Fitting a nanobody to a metal-sulfur cluster assembly factor

The site on this metal-sulfur cluster assembly factor from Rhodocyclales poses a mixed chemical problem. Made largely of loops, it sets acidic side chains and exposed backbone beside oily and aromatic groups, and a binder has to accommodate both kinds of surface. Every structure and outcome here is computed, not measured, so the predicted effects on binding may be mistaken.

The target sequence: MPLILDLQPPFEADSVYTILRRVIDPEVGVNILDLGLVYAVRSEAKTLHIELTMTSPACPMGDLILDDLRREMDRALPDDCAAEIRLVWSPPWDPSMMSPDSKAHFGWGQAN

The starting binder, a 112-residue nanobody: EVQLVESGGGLVQAGGSLRLSCVASGITIRHAIMAWYRQPPGNERDWVATILLQYTDYADSVKGRFTVSRDNAKNTLYLQMNSLEPEDTATYYCWDHRNDIWGQGTLVTVSS

A model of the two together, with the target as the first chain:
């Protein structure tokens, strides 16, 4: 499932991607962008609205990932900008949501 | 100190079956991306199978014959190998993506 990205100035896609790649799911060992946990990032005025999911509703690392994302956004965003993070469960996550490079790295879908 | 220890290899006739085990310590494998690779004599290490949560994927050469699974209570990864062929002769390794750690390997020899 592709990430929905709908940004207006001052927010730029490359800057958002850089921040998201810093946040790692500590049990899987993959950043949340490549793991496909970010379903949407939309801007409204000076606020980013981020829809985030987890690999499982029973994931014990959910609070740690949320706290880490909030911390990284606070560090990277200008003082007059904010991030709002919303945990969503629909559609349920599955491995097809991972980036193609990550799937290939794990051998997923390899032919040989 | 993450350690992976493979076992279960041996000599088996073509058409036979073996189950390999990979006991993990220092990590909890329940949410980990883990894989089996194999290295045939004199050749490079080839991807065999990957598991994440309940999701699995396999190299084309082993689909339908091999099954990867895990027992979270024993923190152990398994590879069930059925309908073995001489071409399956290799040292089999388990791999933990997060820490980039390999086991020592277990040798499987399939005689014709």
């Amino acid at each position: 499932m592709p990430l929905i990205l709908d940004l207006q100035p001052p927010f730029e896609a490359d800057s958002v991607y850089t921040i998201l790649r810093r946040v790692i799911d500590p049990e899987v060992g993959v950043n949340i962008l490549d793991l496909g946990l970010v379903y949407a990032v939309r801007s409204e005025a000076k606020t980013l609205h981020i829809e985030l999911t987890m690999t499982s509703p029973a994931c014990p690392m959910g609070d740690l990932i949320l706290d880490d994302l909030r911390r990284e956004m606070d560090r990277a965003l200008p003082d007059d900008c904010a991030a709002e993070i919303r945990l969503v469960w629909s559609p349920p996550w599955d491995p097809s949501m991972m980036s193609p490079d990550s799937k290939a790295h794990f051998g997923w879908g390899q032919a040989n | 100190e993450v350690q992976l220890v493979e076992s279960g290899g041996g000599l088996v006739q073509a058409g036979g079956s073996l189950r390999l085990s990979c006991v993990a310590s220092g990590i909890t494998i329940r949410h980990a991306i883990m894989a089996w690779y194999r290295q045939p004599p004199g050749n490079e290490r080839d991807w065999v199978a990957t598991i994440l949560l309940q999701y699995t994927d396999y190299a084309d050469s082993v689909k339908g014959r091999f099954t990867v699974s895990r027992d979270n209570a024993k923190n152990t990864l398994y590879l069930q190998m059925n309908s073995l062929e001489p071409e399956d002769t290799a040292t089999y390794y388990c791999w933990d993506h997060r820490n980039d750690i390999w086991g020592q390997g277990t040798l499987v020899t399939v005689s014709s």

Numbering runs sequentially along each chain, without an antibody scheme, and CDR1, CDR2 and CDR3 are the nanobody's binding loops. Each mutant is made from the best design so far and compared with it. Substitutions are always in the binder.

Problem: Binder D57, in CDR2, rests against target W108 and hydrogen-bonds to the backbone of G109. True or false: D to G at position 57 would cost some binding.

Solution: True, binding is predicted to fall, and no reliable pose emerges. Glycine has no side chain to make either contact, which probably explains the loss.

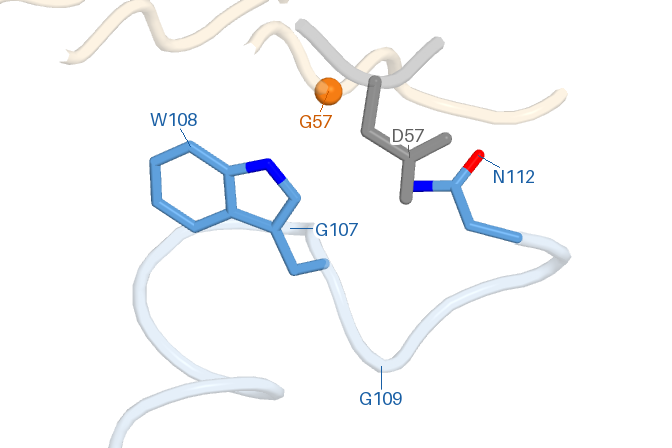
D to G at position 57 near target W108 and G109, with the old side chain gray, the new one orange and target residues blue. Dashes in these pictures mark polar contacts in a single prediction; the text follows the consensus of the predictions, so the two can differ.

Problem: Y55 in CDR2 lies against target D94, P95 and W108, while W95 in CDR3 grazes target H105. Do Y to L at position 55 and W to F at position 95 make a better binder?

Solution: No, a worse one is predicted, with its placement uncertain. Leucine may fit this patch less well than a flat ring, but either substitution could be responsible.

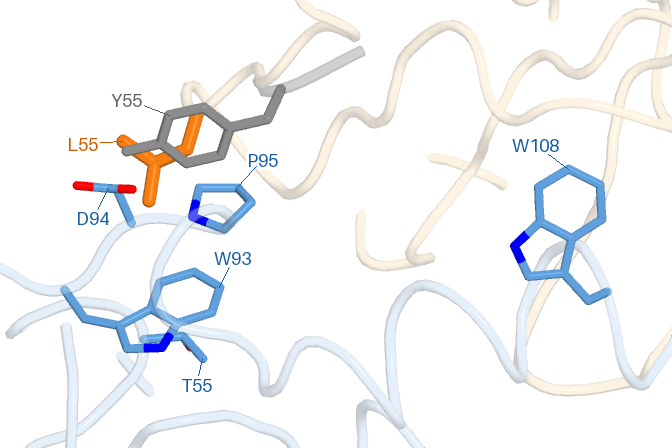
Y to L at position 55, with target W93, D94, P95 and W108.

Problem: L52 in CDR2 packs against target W93 and W108. Is L to F at position 52 an upgrade?

Solution: No, a predicted downgrade, without a dependable pose. Phenylalanine is also oily, so its larger, more rigid shape is the likely difficulty between these tryptophans.

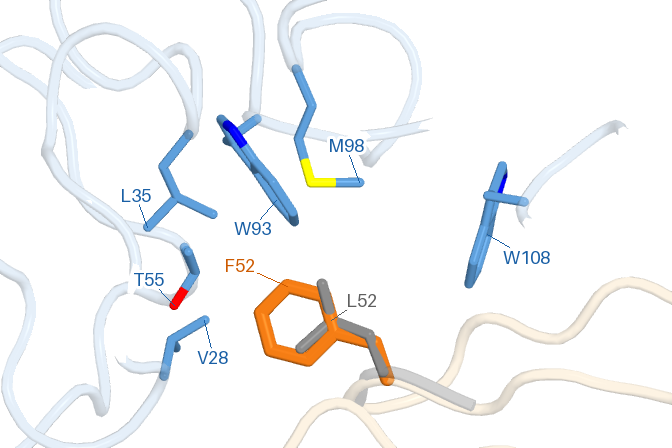
L to F at position 52, with target W93, M98 and W108.

Problem: T50 in CDR2 hydrogen-bonds to the backbone of target F106 and touches W108. Does T to D at position 50 render the binder less effective?

Solution: Yes, less effective in the prediction, which settles on no clear pose. Aspartate probably cannot stand in for the hydroxyl as a hydrogen-bond donor, and it brings charge into an aromatic neighborhood.

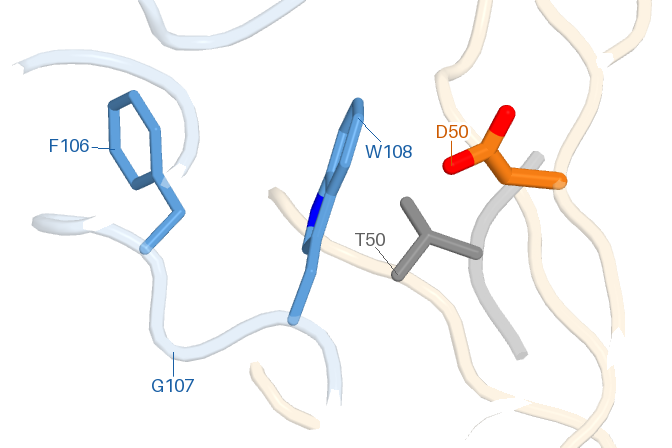
T to D at position 50, with target F106, G107 and W108.

Problem: H31 in CDR1 hydrogen-bonds to target E27 and leans on P60, while T56 in CDR2 skims W108. True or false: H to R at position 31 with T to Q at position 56 would cost some binding.

Solution: False; the mutant gains predicted binding and becomes the best design so far. R31 forms salt bridges with target D25 and E27, hydrogen-bonds to T55 and touches C59. Q56 still only skims W108. A positive charge reaching the acidic loop is the likely benefit, though neither substitution is tried alone.

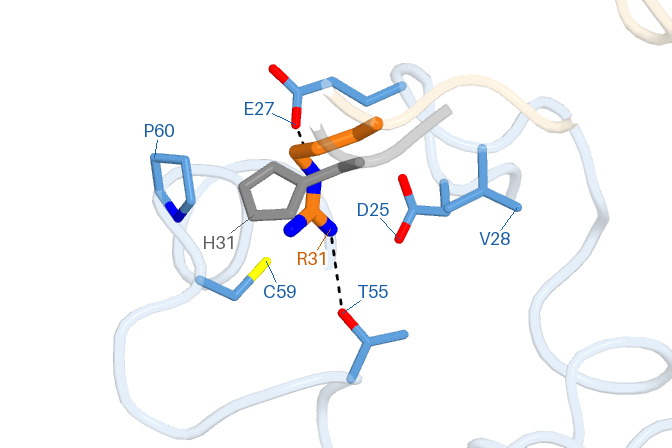
H to R at position 31, with target D25, E27, T55 and C59.

Problem: T50 bonds to the backbone of target F106, and L52 now lies against W93, M98 and W108. Do T to G at position 50 and L to P at position 52 make a better binder?

Solution: No, a far worse one is predicted, with no trustworthy pose. The hydroxyl and the leucine's reach disappear together, and glycine and proline may also distort CDR2.

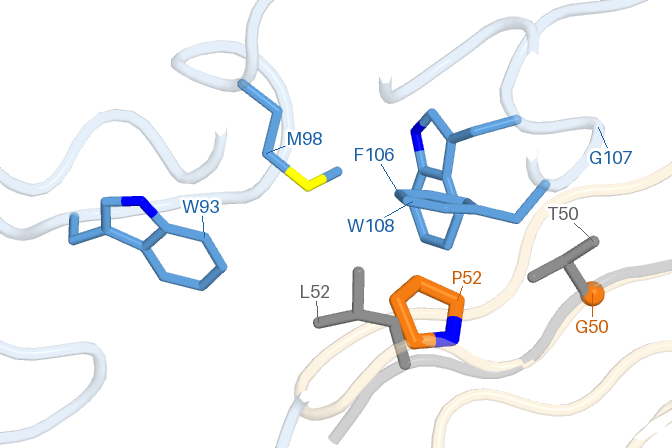
T to G at position 50 and L to P at position 52, laid onto the earlier pose, with target W93, F106 and W108.

Problem: Binder Y55 covers target D94, P95 and W108. Is Y to F at position 55 an upgrade?

Solution: No, more of a sidegrade by prediction, so tyrosine stays. F55 keeps the same partners, and binder W95 settles against target H105. The ring appears to matter more than its hydroxyl.

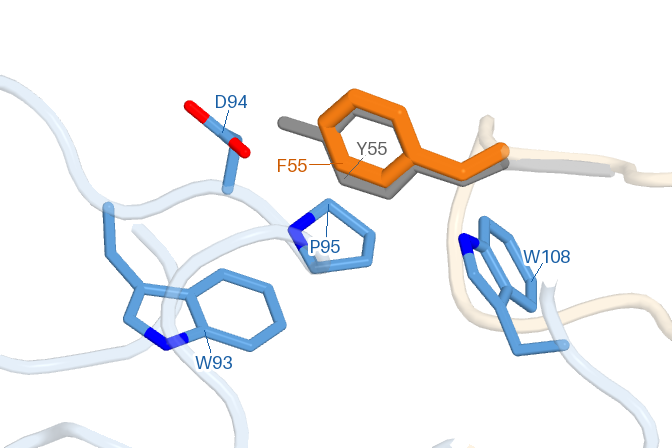
Y to F at position 55, with target D94, P95 and W108.

Problem: R98 in CDR3 hydrogen-bonds to the backbone of target P26. Does R to L at position 98 render the binder less effective?

Solution: No, it is predicted to be more effective, and L98 is carried forward. The leucine gives up the hydrogen bond and only brushes target G29, so the contacts do not explain the gain.

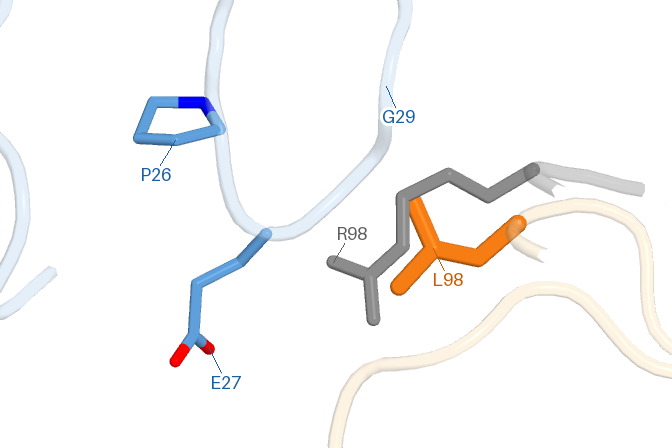
R to L at position 98, with target P26, E27 and G29.

Problem: In CDR2, L53 sits against target T55 and W93, while Y58 has no lasting target contact. True or false: L to N at position 53 with Y to W at position 58 would cost some binding.

Solution: True, much of the predicted binding is lost, along with any firm pose. Polar asparagine probably suits W93 poorly, though the bulky tryptophan at 58 may share the blame.

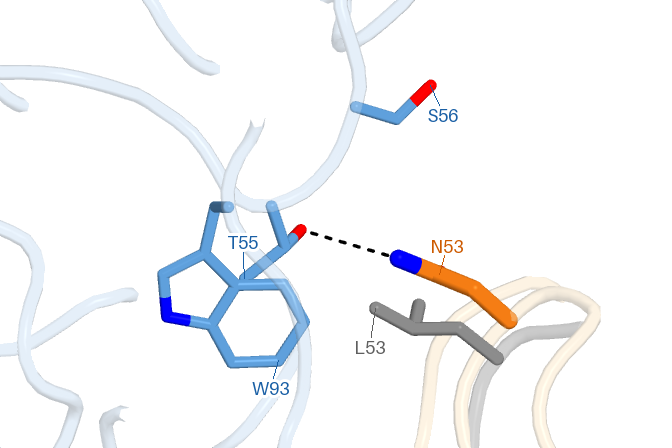
L to N at position 53, with target T55, S56 and W93.

Problem: Y58 stays clear of the target, and H97 in CDR3 touches target F106. Do Y to F at position 58 and H to Y at position 97 make a better binder?

Solution: No, a worse one is predicted. F58 remains out of contact, while Y97 reaches target V30, H105 and F106. Binder L52 also gains target F106, and binder Y55 gains W93. These extra contacts leave the decline unexplained.

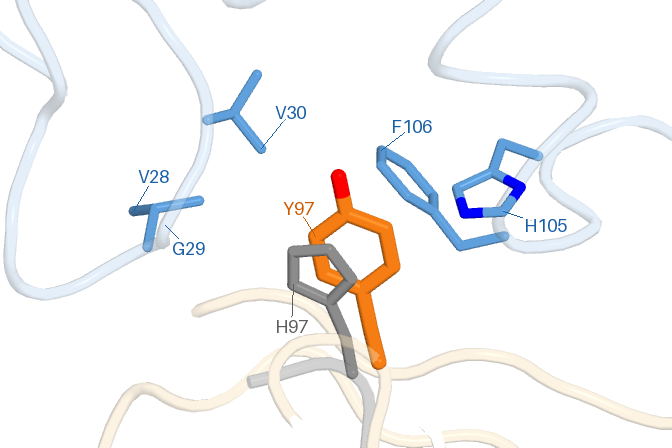
H to Y at position 97, with target V30, H105 and F106.

Problem: Binder T50 still bonds to the backbone of target F106 and rests on W108. Is T to V at position 50 an upgrade?

Solution: No, a large predicted downgrade, with no convincing pose. Valine has nearly threonine's shape but a methyl in place of the hydroxyl, which strongly suggests that the hydrogen bond matters.

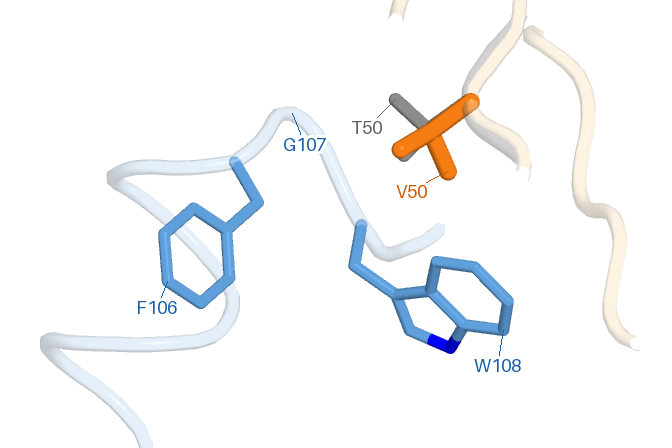
T to V at position 50, laid onto the earlier pose, with target F106, G107 and W108.

Problem: Binder T50 and D57 bond to the target backbone at F106 and G109 respectively, and both touch W108. Do T to R at position 50 and D to F at position 57 render the binder less effective?

Solution: Yes, far less effective by prediction, and the pose is unresolved. Both newcomers are bulky, and they probably crowd W108 while breaking the short polar links on either side of it.

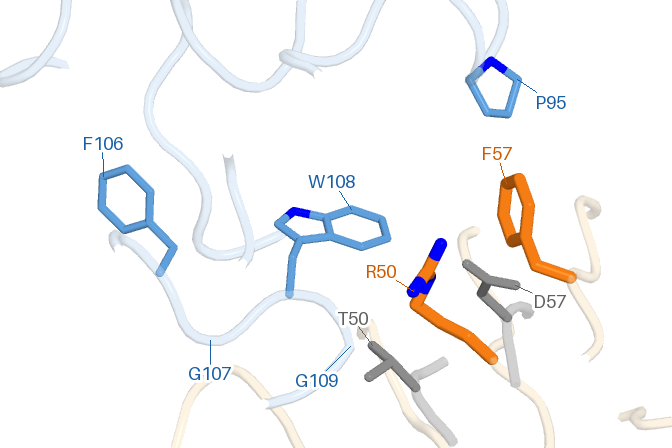
T to R at position 50 and D to F at position 57, with target F106, W108 and G109.

Problem: R31 pairs with target E27 and hydrogen-bonds to T55, while D57 holds the backbone of G109. True or false: R to K at position 31 with D to L at position 57 would cost some binding.

Solution: True, predicted binding drops sharply, and no credible pose remains. Lysine keeps the charge, whereas leucine, like glycine earlier, lacks aspartate's bonding oxygens. That points to position 57 without clearing the lysine.

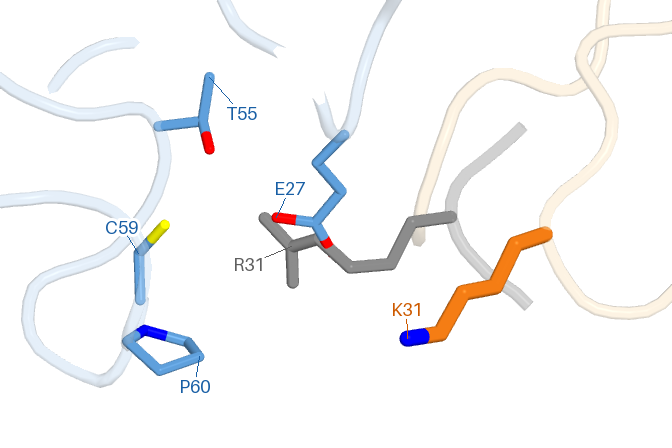
R to K at position 31, with target E27, T55, C59 and P60.

Problem: Q54 in CDR2 has no stable target contact. Binder Y55 covers target D94, P95 and W108 and now hydrogen-bonds to the backbone of W93. Do Q to R at position 54 and Y to F at position 55 make a better binder?

Solution: Yes, a better one is predicted, and both are kept. R54 hydrogen-bonds to the backbone of target T55. F55 trades its bond to W93 for packing, and binder L52 gains target P95. F55 alone made little difference in an earlier design, so the arginine is the likelier contributor.

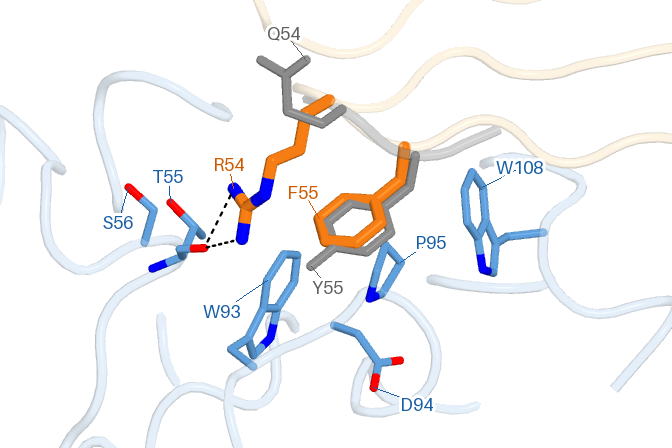
Q to R at position 54 and Y to F at position 55, with target T55, W93, P95 and W108.

Problem: I33 in CDR1 touches target V28 and F106, and binder W95 now lies against H105 and F106. Is I to P at position 33 with W to L at position 95 an upgrade?

Solution: Yes, a predicted upgrade, and both carry forward. P33 keeps V28 and F106, but L95 loses steady contact. Binder W47 and H97 also lose hydrogen bonds to the target backbone at G107 and G29. Proline might stiffen CDR1, but the contacts do not account for the gain.

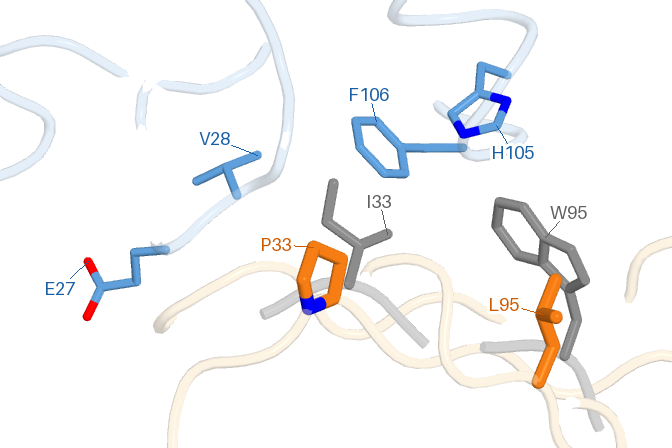
I to P at position 33 and W to L at position 95, with target V28, H105 and F106.

Problem: L52 nestles against target P95, M98 and W108, while L98 lightly touches the target loop from P26 to G29. Do L to M at position 52 and L to I at position 98 render the binder less effective?

Solution: Yes, far less effective in the model, which cannot place the mutant with confidence. As with phenylalanine, a different oily shape at 52 may fit badly, although I98 could contribute.

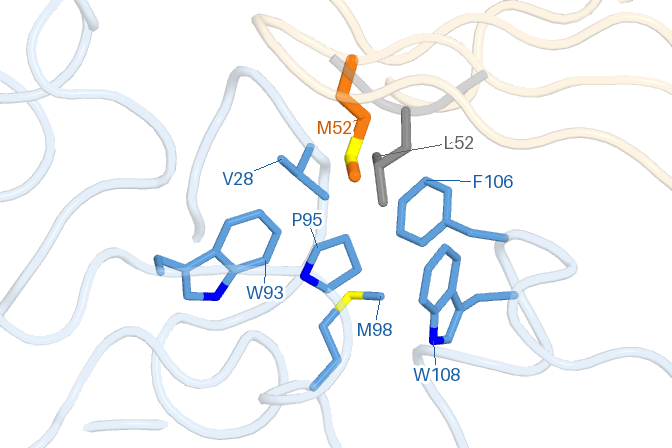
L to M at position 52, with target P95, M98 and W108.

Problem: A32 in CDR1 makes only glancing contact with target E27. True or false: A to G at position 32 would cost some binding.

Solution: False; predicted binding improves, and the substitution is kept. G32 still just grazes E27, while binder L52 gains target V28. Glycine's flexibility may let the loop settle beside P33.

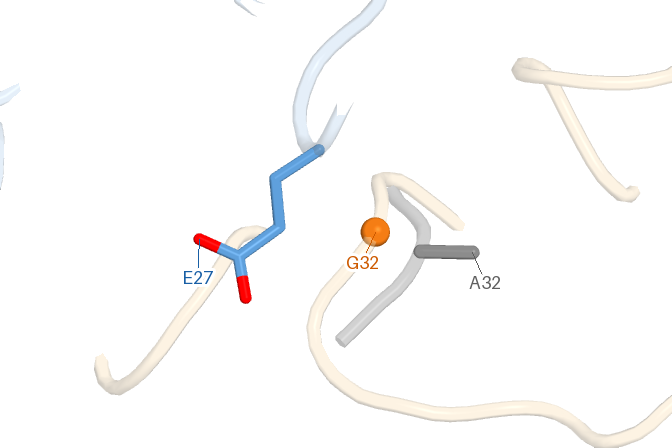
A to G at position 32, with target E27.

This last mutant is the best overall, carrying R31, G32, P33, R54, F55, Q56, L95 and L98. It is predicted to bind far better than the starting design, with a confidently modelled interface.

The final sequence: EVQLVESGGGLVQAGGSLRLSCVASGITIRRGPMAWYRQPPGNERDWVATILLRFQDYADSVKGRFTVSRDNAKNTLYLQMNSLEPEDTATYYCLDHLNDIWGQGTLVTVSS

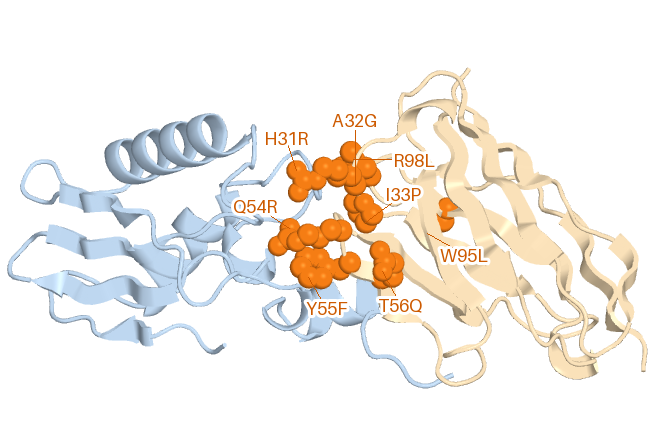
The final complex, with the target pale blue, the binder pale orange and side chains that differ from the start as orange spheres.

The predictions favor a binder that surrounds target W108 and bonds to the backbone on either side of it. That calls for threonine's hydroxyl at position 50, facing target F106, and aspartate at 57, facing G109. Leucines at 52 and 53 and an aromatic ring at 55 cover the oily surface formed by target V28, W93, P95, M98 and W108. The favored design adds arginine at 31 for the charge of target E27, arginine at 54 for the backbone of target T55, and a compact glycine and proline at 32 and 33. Binder P33 and H97 both rest on target F106.

The predictions argue against replacing T50, L52 or D57, since every mutant that does so fares worse, even with a similar side chain. They also caution against chasing contact for its own sake: the mutant with Y97 touches more of the target and declines, while those introducing L98 and L95 touch less and improve.